Q: One isoleucine stands out on this target, amid a largely acidic helical surface. The protein is a DUF732 domain-containing protein from Mycolicibacterium, and the binder is an antibody Fv.

Target: MAALLVGAGGVVAAAPANAGKDDDEFIELLDIEGVPYANETEVIRAGKQYCLDRSRPNANMGQVNNDVMTKMEWSISELQDFARSAMRTLC

Starting binder: VH: EVKLVESGGGLVKPGGSLKLSCAASGFSVDEYYMSWVRQTADKRLEWVASINASGRTSYSGSVKGRFTISRDIARNILYLQMSSLRSEDTAMYYCARLDLDIKGLDYWGQGTLVTVSA VL: DVVVTQTPLSLPVSLGDQASISCRSSQSLRRSKRKTHLEWYLQKPGQSPKLLIYKVSNRFSGVPDRFSGSGSGTDFTLKISRVEAEDLGVYYCFQVHNGIFTFGGGTKLEIK

Predicted starting complex, target first:
């Protein structure tokens, strides 16, 4: 393996071949559901973080949900649509 | 089998009101994103309103403030309450289901005709 | 709002011809430049519209392989490689952006 490459001198994170596709599908669902977001990078990051937080053995989903709603300035129904969209695509 | 049957169309004068129904079978209306789409005599299709699984609604600018989409989950019926009707609201009104996995309006009813005429 | 322009408005053909229908979406001044979800629908005479192509190029169940969709950015095309009588009707492109659903003006595929 030509590491490369090296070039940048950083760790090459092996992203799955479908990482960008899952992100695209997530955004498409948010657009269909009408979930507001300031920019795609931010909301994709929030979706991935939601999946990680949800998967922890002792997850406090009340706290996770409240943190997302506060950060993104969403209603509970907007959060529900966001979470469902993440579950269908990123999680 | 998925089926959508619209009803409640008819002739109404400008400024009047009408309530459309869409009886759904083969799925639950609260499991899918549901929409009303209308077709005018020139065959143009125009999205009217939607309600998603969480119950959040959205409206086209041409009908916002005049139309209300709603549902009766127990009876599995989607509704469109139309008020302050105008001649440009004359159309065949379809109810349609959006499948979020394929992201398409995969089932449409046969439509119900609304005519707004003095 | 996003505007979707469909050309041609009428497409007379002979059976067996190739047909090509174009759909162009305006660039939205919305916060995102992401490729929008684009579909094609066919409405045969006397029927309600039926989904034909979803996500730009995927044929819906039961749609013959003579139908193909392509495109990216703001320009999209539906092609029919060999038109049959059952293909006649009005074709619509469709997109959703920011919760707003927009149909093209329609293209009537009809016999010369």
């Amino acid at each position: 393996m030509a590491a490369l490459l090296v070039g940048a001198g950083g760790v090459v994170a092996a992203a799955p071949a479908n990482a960008g596709k899952d992100d695209d599908e997530f955004i498409e669902l948010l657009d269909i559901e009408g979930v507001p977001y300031a920019n795609e990078t931010e909301v994709i990051r929030a979706g991935k973080q939601y999946c990680l937080d949800r998967s922890r053995p002792n997850a406090n989903m009340g706290q996770v949900n409240n943190d997302v709603m506060t950060k993104m300035e969403w209603s509970i129904s907007e959060l529900q649509d966001f979470a469902r969209s993440a579950m269908r695509t990123l999680c | 089998e998925v089926k959508l049957v619209e009803s409640g169309g008819g002739l109404v004068k400008p400024g009047g009101s009408l309530k459309l129904s869409c009886a759904a079978s083969g799925f639950s209306v609260d499991e899918y994103y549901m929409s009303w789409v209308r077709q005018t005599a020139d065959k143009r299709l125009e999205w009217v309103a939607s309600i998603n699984a969480s119950g959040r609604t959205s409206y086209s600018g041409s009908v916002k403030g005049r139309f209300t989409i709603s549902r009766d989950i127990a009876r599995n019926i989607l509704y469109l309450q139309m008020s302050s009707l105008r001649s440009e609201d004359t159309a065949m009104y379809y109810c349609a289901r959006l499948d979020l996995d394929i992201k398409g309006l995969d089932y449409w009813g046969q439509g119900t005709l609304v005519t707004v005429s003095a | 709002d996003v505007v979707v322009t469909q050309t041609p408005l009428s497409l007379p053909v002979s059976l067996g011809d190739q047909a090509s229908i174009s759909c162009r979406s305006s660039q939205s001044l919305r916060r995102s430049k992401r490729k929008t979800h684009l579909e094609w629908y066919l409405q045969k005479p006397g029927q309600s519209p039926k989904l034909l192509i979803y996500k730009v190029s995927n044929r819906f169940s039961g749609v013959p392989d003579r139908f193909s969709g392509s495109g990216s950015g703001t320009d999209f095309t539906l092609k029919i490689s060999r038109v049959e009588a059952e293909d006649l009707g009005v074709y619509y492109c469709f997109q959703v952006h920011n919760g707003i659903f927009t149909f093209g003006g329609g293209t009537k595929l009809e016999i010369k």

How do they meet?

A: That isoleucine, Ile32, touches both antibody chains, while heavy CDR-H2 reaches Glu33 and a helix bearing Asp81 and Arg84. All structures and outcomes here come from computer prediction, and real binding may differ. Numbering runs sequentially along each chain. Residues marked heavy or light are the binder's, and the rest are the target's. Each round modifies the best design so far, the incumbent.

Q: What happens with heavy Ser54 to Asp, light Phe60 to Ala and light Phe101 to Tyr?

A: The variant underperforms in silico and has no reliable placement on the target. Heavy Ser54 hydrogen-bonds to Asp81 and Arg84 in the incumbent, so an aspartate there might repel Asp81. The two phenylalanines have little or no target contact, but their changes could also contribute.

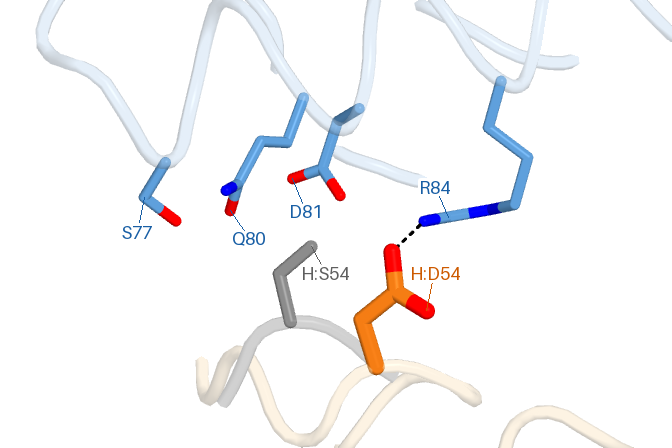
Heavy Ser54 to Asp near Asp81 and Arg84, with the old side chain gray, the new one orange and target residues blue. Only one of the repeated predictions is pictured each time, with dashes for its possible hydrogen bonds; the text goes by what most predictions agree on, which may be fewer bonds.

Q: And light Gly99 to Ala?

A: Predicted affinity rises, making this the incumbent. The backbone hydrogen bond from light position 99 moves from Asp31 to Ile32. Light Asn98 takes up the bond to Asp31, and light His97 settles against that residue, though some heavy-chain contacts with Ile32 and Leu29 go. Alanine is less flexible than glycine and may steady CDR-L3 for this backbone pairing.

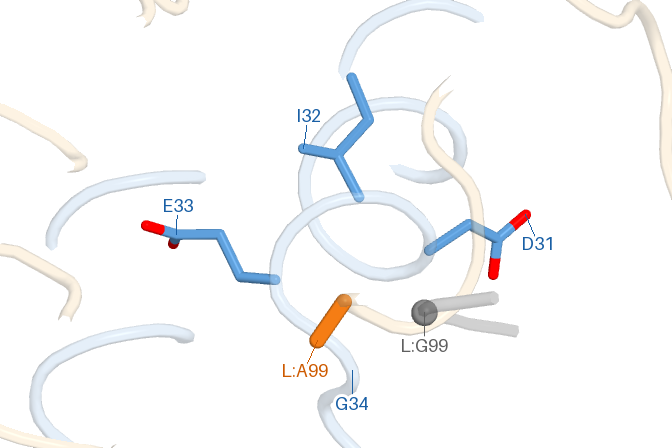
Light Gly99 to Ala beside Asp31 and Ile32.

Q: What about heavy Tyr33 to Asp with light His37 to Ser?

A: Predicted affinity holds about level, so the incumbent stays. Heavy position 33 trades packing against Ile32 and Glu33 for a negative charge near Glu33. Light position 37 loses its hydrogen bond to Glu28 and now just grazes it. A regained backbone bond from light Ala99 to Asp31 may offset this.

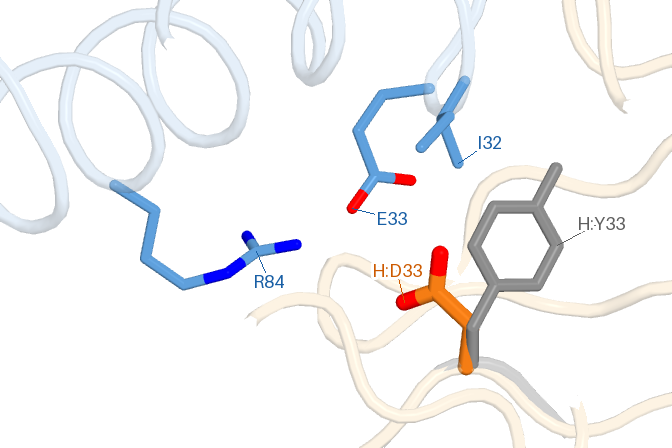
Heavy Tyr33 to Asp, with Ile32, Glu33 and Arg84.

Q: How do heavy Tyr33 to Pro and heavy Ala53 to Leu fare?

A: The design performs much like the incumbent in silico and is not kept. The proline gives up the tyrosine's contacts, while the leucine rests against Arg84 more fully than alanine does. Packing improves in CDR-H3, but salt bridges to Glu78 and Glu40 disappear, so gains and losses may cancel.

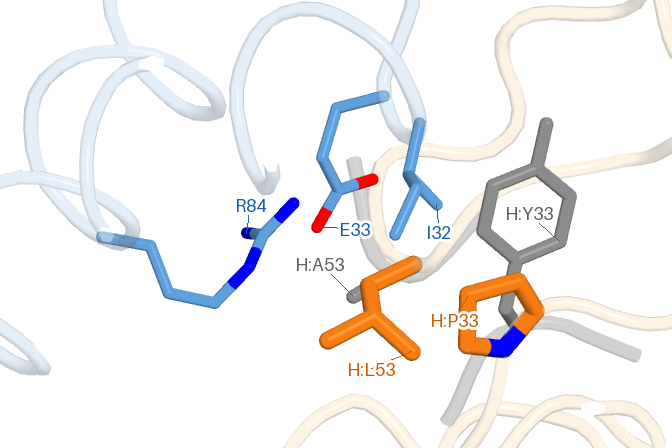
Heavy Tyr33 to Pro and heavy Ala53 to Leu, with Ile32, Glu33 and Arg84.

Q: What does heavy Ser54 to Phe do?

A: Predicted affinity falls sharply, and the change is dropped. The ring lies against Gln80 and Arg84, but the serine's hydrogen bonds to Asp81 and Arg84 are lost, as is its contact with Ser77. This spot appears to favor a small hydroxyl over greasy bulk.

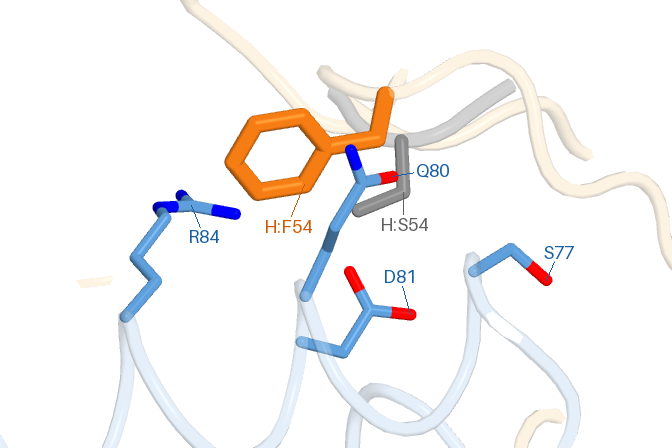
Heavy Ser54 to Phe among Ser77, Gln80, Asp81 and Arg84.

Q: Take heavy Ala53 to Pro, heavy Ser54 to Gly and heavy Leu100 to Pro.

A: This is expected to be a much weaker binder, and the incumbent stands. Glycine cannot make the serine's side-chain hydrogen bonds. The prolines lean on Arg84 and Arg88, but heavy position 100 leaves Leu29 and Glu33. The missing hydroxyl is a plausible cause, though either proline could also distort its loop.

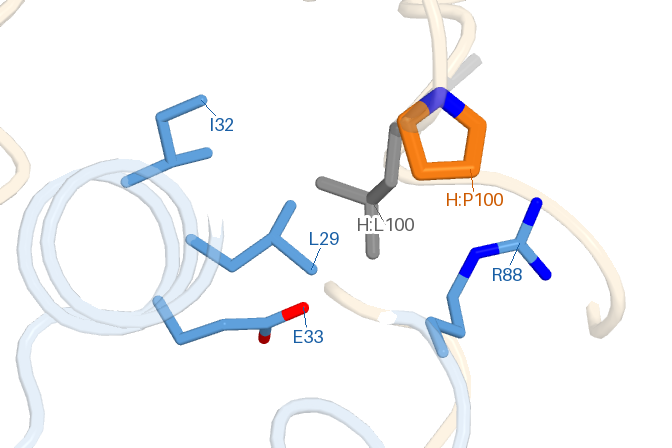
Heavy Leu100 to Pro, with Leu29, Ile32, Glu33 and Arg88.

Q: And heavy Asn52 to His with heavy Arg56 to Tyr?

A: The pair underperforms badly in silico, yielding no trustworthy pose, and is set aside. In the incumbent, heavy Asn52 hydrogen-bonds to Asp81. Heavy Arg56 forms salt bridges with Glu78 and Asp81 and bonds to the backbone of Glu33 and Gly34. Tyrosine has no positive charge to offer this acidic patch, which may explain part of the loss.

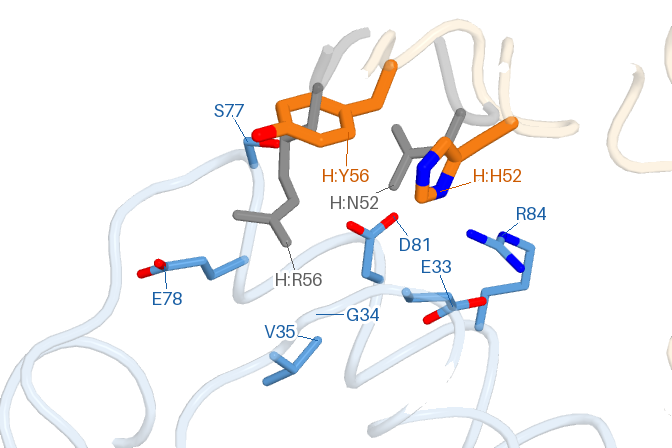
Heavy Arg56 to Tyr and heavy Asn52 to His near Glu33, Gly34, Glu78 and Asp81.

Q: What comes of heavy Ser28 to Thr, heavy Tyr33 to Asp and heavy Ser58 to His?

A: Together they outperform the incumbent in silico and replace it. Heavy Asp33 is again close to Glu33, but this time it forms a salt bridge with Arg84, which heavy Ser54 releases. Heavy His58 reaches the Glu33 backbone, where the serine had no steady contact, and heavy Asn52 bonds there too. Heavy position 28 stays off the interface. These new polar links may explain the gain, but no single change can take the credit.

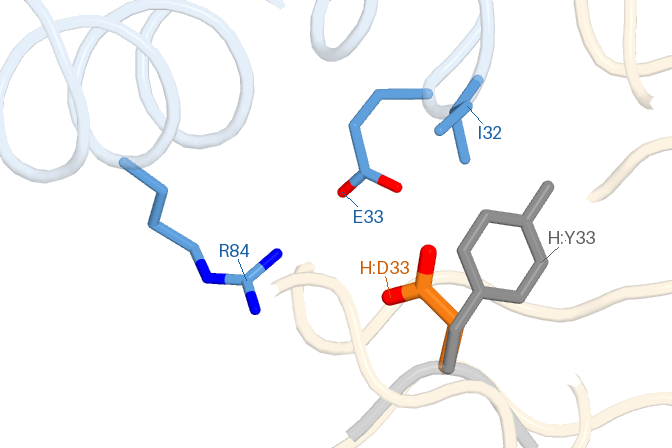
Heavy Tyr33 to Asp, shown with Ile32, Glu33 and Arg84.

Q: How about heavy Lys103 to Gln, light Ser32 to Leu and light Val96 to Gly?

A: Predicted affinity falls steeply, with no dependable pose, so none is retained. The incumbent's heavy Lys103 pairs with Glu25 and Glu28 and lies across Leu29 and Ile32, while light Val96 also covers Ile32. Light Ser32 has no steady contact. Removing both a positive charge and some cover for Ile32 probably hurts.

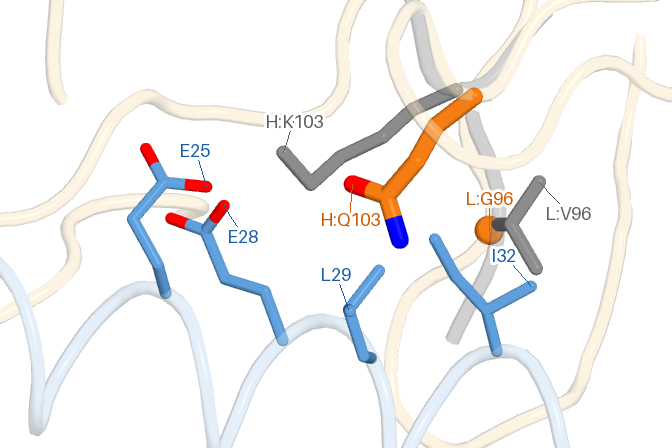
Heavy Lys103 to Gln and light Val96 to Gly, laid onto the earlier design's pose by Glu25, Glu28, Leu29 and Ile32.

Q: What follows from heavy Asn52 to Thr and heavy Leu98 to Ile?

A: A weaker binder is expected, so the incumbent remains. Threonine keeps the hydrogen bond to Asp81 but not the one to the Glu33 backbone, and heavy Arg56 loses its salt bridge with Glu78. Asparagine's amide may bridge the site better. Heavy position 98 only brushes Ile32 either way, though its altered shape could matter.

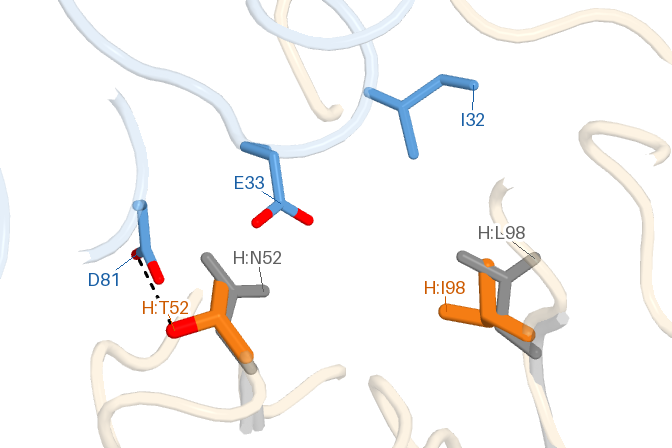
Heavy Asn52 to Thr and heavy Leu98 to Ile, with Ile32, Glu33 and Asp81.

Q: And heavy Leu98 to Ser alone?

A: It underperforms by a wide margin in silico and is discarded. Losing a faint touch on Ile32 hardly explains that. However, heavy Asp33 also loses its salt bridge with Arg84, and heavy Asn52 shifts off the Glu33 backbone. The leucine may support the neighboring loops from within.

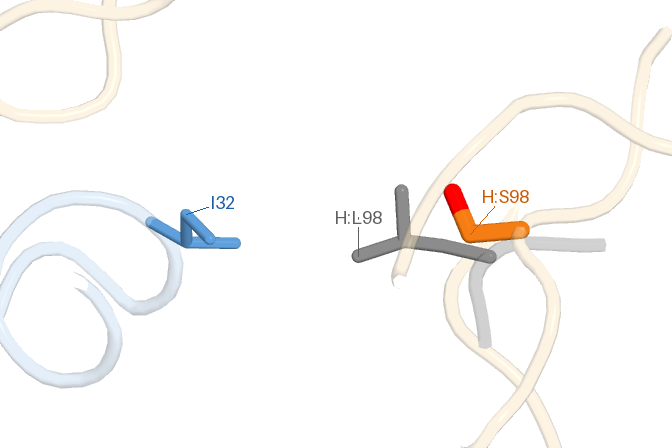
Heavy Leu98 to Ser near Ile32.

Q: What about light Arg31 to His with light Asn98 to Lys?

A: Predicted affinity is essentially unchanged, and the incumbent stays. The histidine loses the arginine's salt bridges with Asp31 and Glu40 and its hydrogen bond to Tyr37, which suggests these links are dispensable. Light Lys98 preserves the bond to Asp31, as befits a contact made through the backbone.

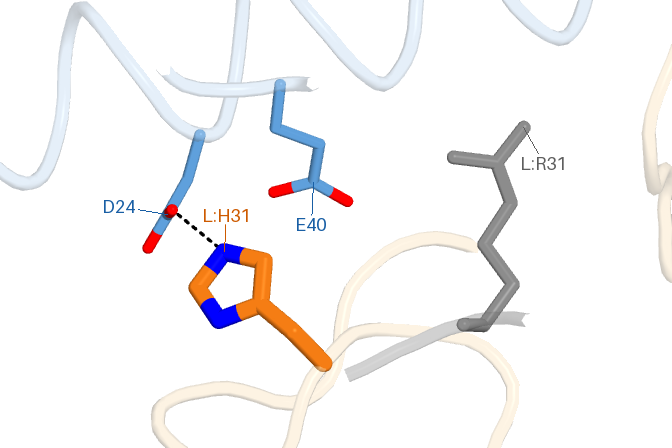
Light Arg31 to His near Asp24 and Glu40, with the old binder laid onto the new pose.

Q: How do heavy Asn52 to Leu, heavy Leu98 to Ala and light Ala99 to Phe turn out?

A: The result is expected to be a far weaker binder, lacks a credible pose and is not adopted. Leucine cannot make the asparagine's hydrogen bonds to Glu33 and Asp81. Alanine shrinks heavy position 98, as serine does, and phenylalanine may crowd the backbone pairing with Asp31. Any of these could be responsible.

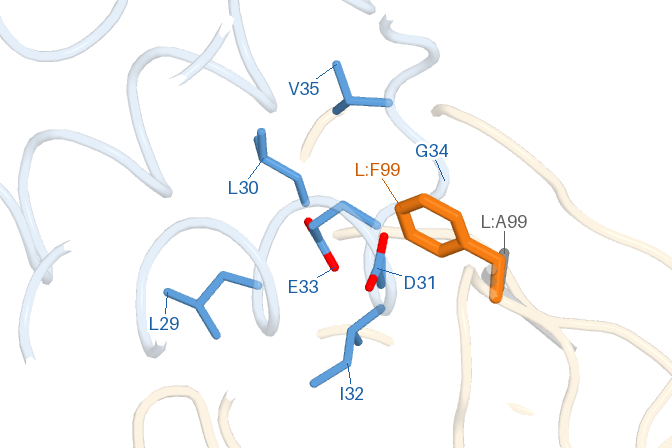
Light Ala99 to Phe, laid onto the earlier design's pose beside Asp31, Ile32 and Glu33.

Q: And heavy Lys103 to Arg with light His37 to Ser?

A: Predicted affinity rises, and this becomes the incumbent. Arginine keeps the lysine's salt bridges with Glu25 and Glu28 and its packing on Leu29 and Ile32. The serine withdraws from Ile32 and only skims Glu28. The contacts show no clear cause for the gain, though a smaller neighbor might make room for arginine's broad charged tip.

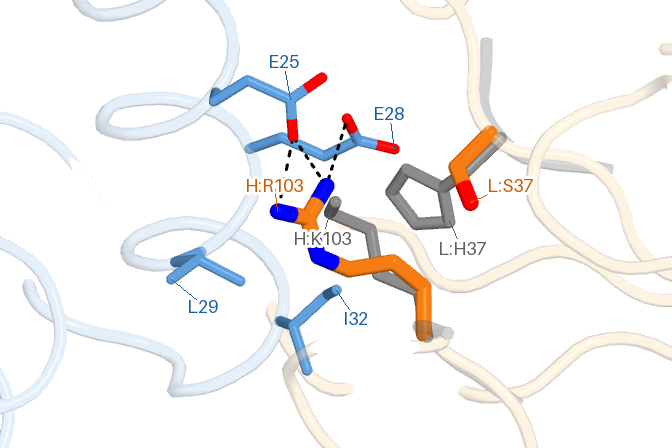
Heavy Lys103 to Arg and light His37 to Ser, with Glu25, Glu28, Leu29 and Ile32.

Q: What happens with heavy Arg56 to Tyr, heavy Asp101 to Gly and light Ser32 to Thr?

A: The design underperforms severely in silico, leaving the incumbent in place. Tyrosine still rests on Ser77 and Glu78 and hydrogen-bonds to Glu78, but the arginine's salt bridges and backbone bonds vanish. Heavy position 101 loses its salt bridge with Arg88, and light position 32 its hydrogen bond to Asp24. Lost charge pairing is a likely cause.

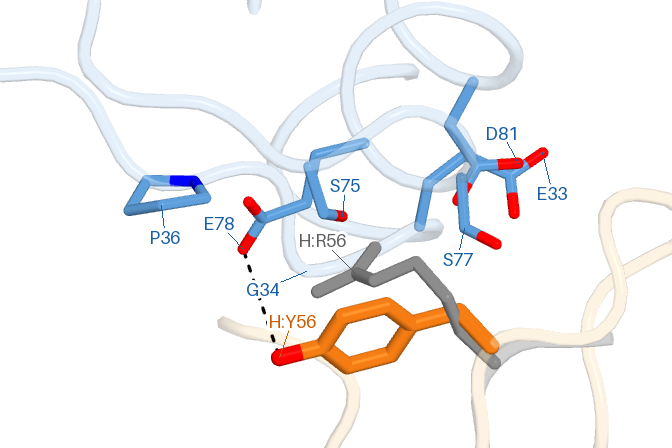
Heavy Arg56 to Tyr, with Glu33, Gly34, Ser77, Glu78 and Asp81.

Q: Which design is best overall?

A: The one carrying heavy Thr28, Asp33, His58 and Arg103 with light Ser37 and Ala99. It is expected to be a much stronger binder than the start, and its interface is confidently modelled.

Final binder: VH: EVKLVESGGGLVKPGGSLKLSCAASGFTVDEYDMSWVRQTADKRLEWVASINASGRTHYSGSVKGRFTISRDIARNILYLQMSSLRSEDTAMYYCARLDLDIRGLDYWGQGTLVTVSA VL: DVVVTQTPLSLPVSLGDQASISCRSSQSLRRSKRKTSLEWYLQKPGQSPKLLIYKVSNRFSGVPDRFSGSGSGTDFTLKISRVEAEDLGVYYCFQVHNAIFTFGGGTKLEIK

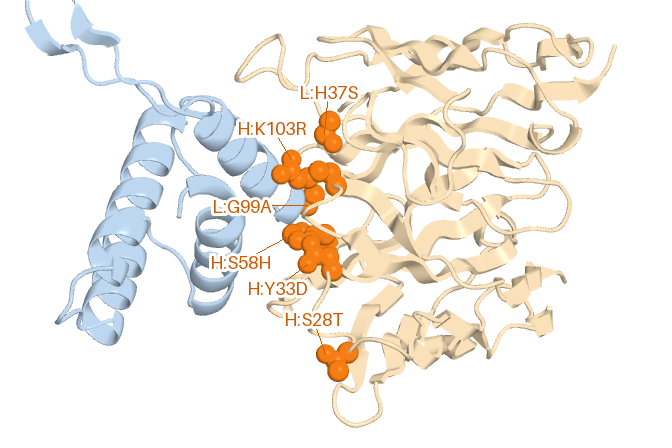
The final complex, with the target pale blue, the binder pale orange and side chains that differ from the start as orange spheres.

Q: What does this target want from a binder?

A: The predictions favor positive charge facing its acidic patches: heavy Arg56 at Glu78 and Asp81, and heavy Arg103 at Glu25 and Glu28. The best design also meets Arg84 and Arg88 with heavy Asp33 and Asp101. Around Glu33 and Asp81, the favored residues are hydrogen-bond donors, namely heavy Asn52, Ser54 and His58.

Leu29 and Ile32 appear to suit nonpolar cover from heavy Leu100, light Val96 and the stem of heavy Arg103, with heavy Leu98 probably supporting the loops. Alanine is favored at light position 99, where the backbone pairs with the target.

The clearest things to avoid are a bulky ring at heavy position 54 and a small polar residue at heavy position 98. Replacing heavy Asn52 or Arg56, or removing the charge at heavy position 103, also looks unfavorable, though that evidence comes only from combined changes.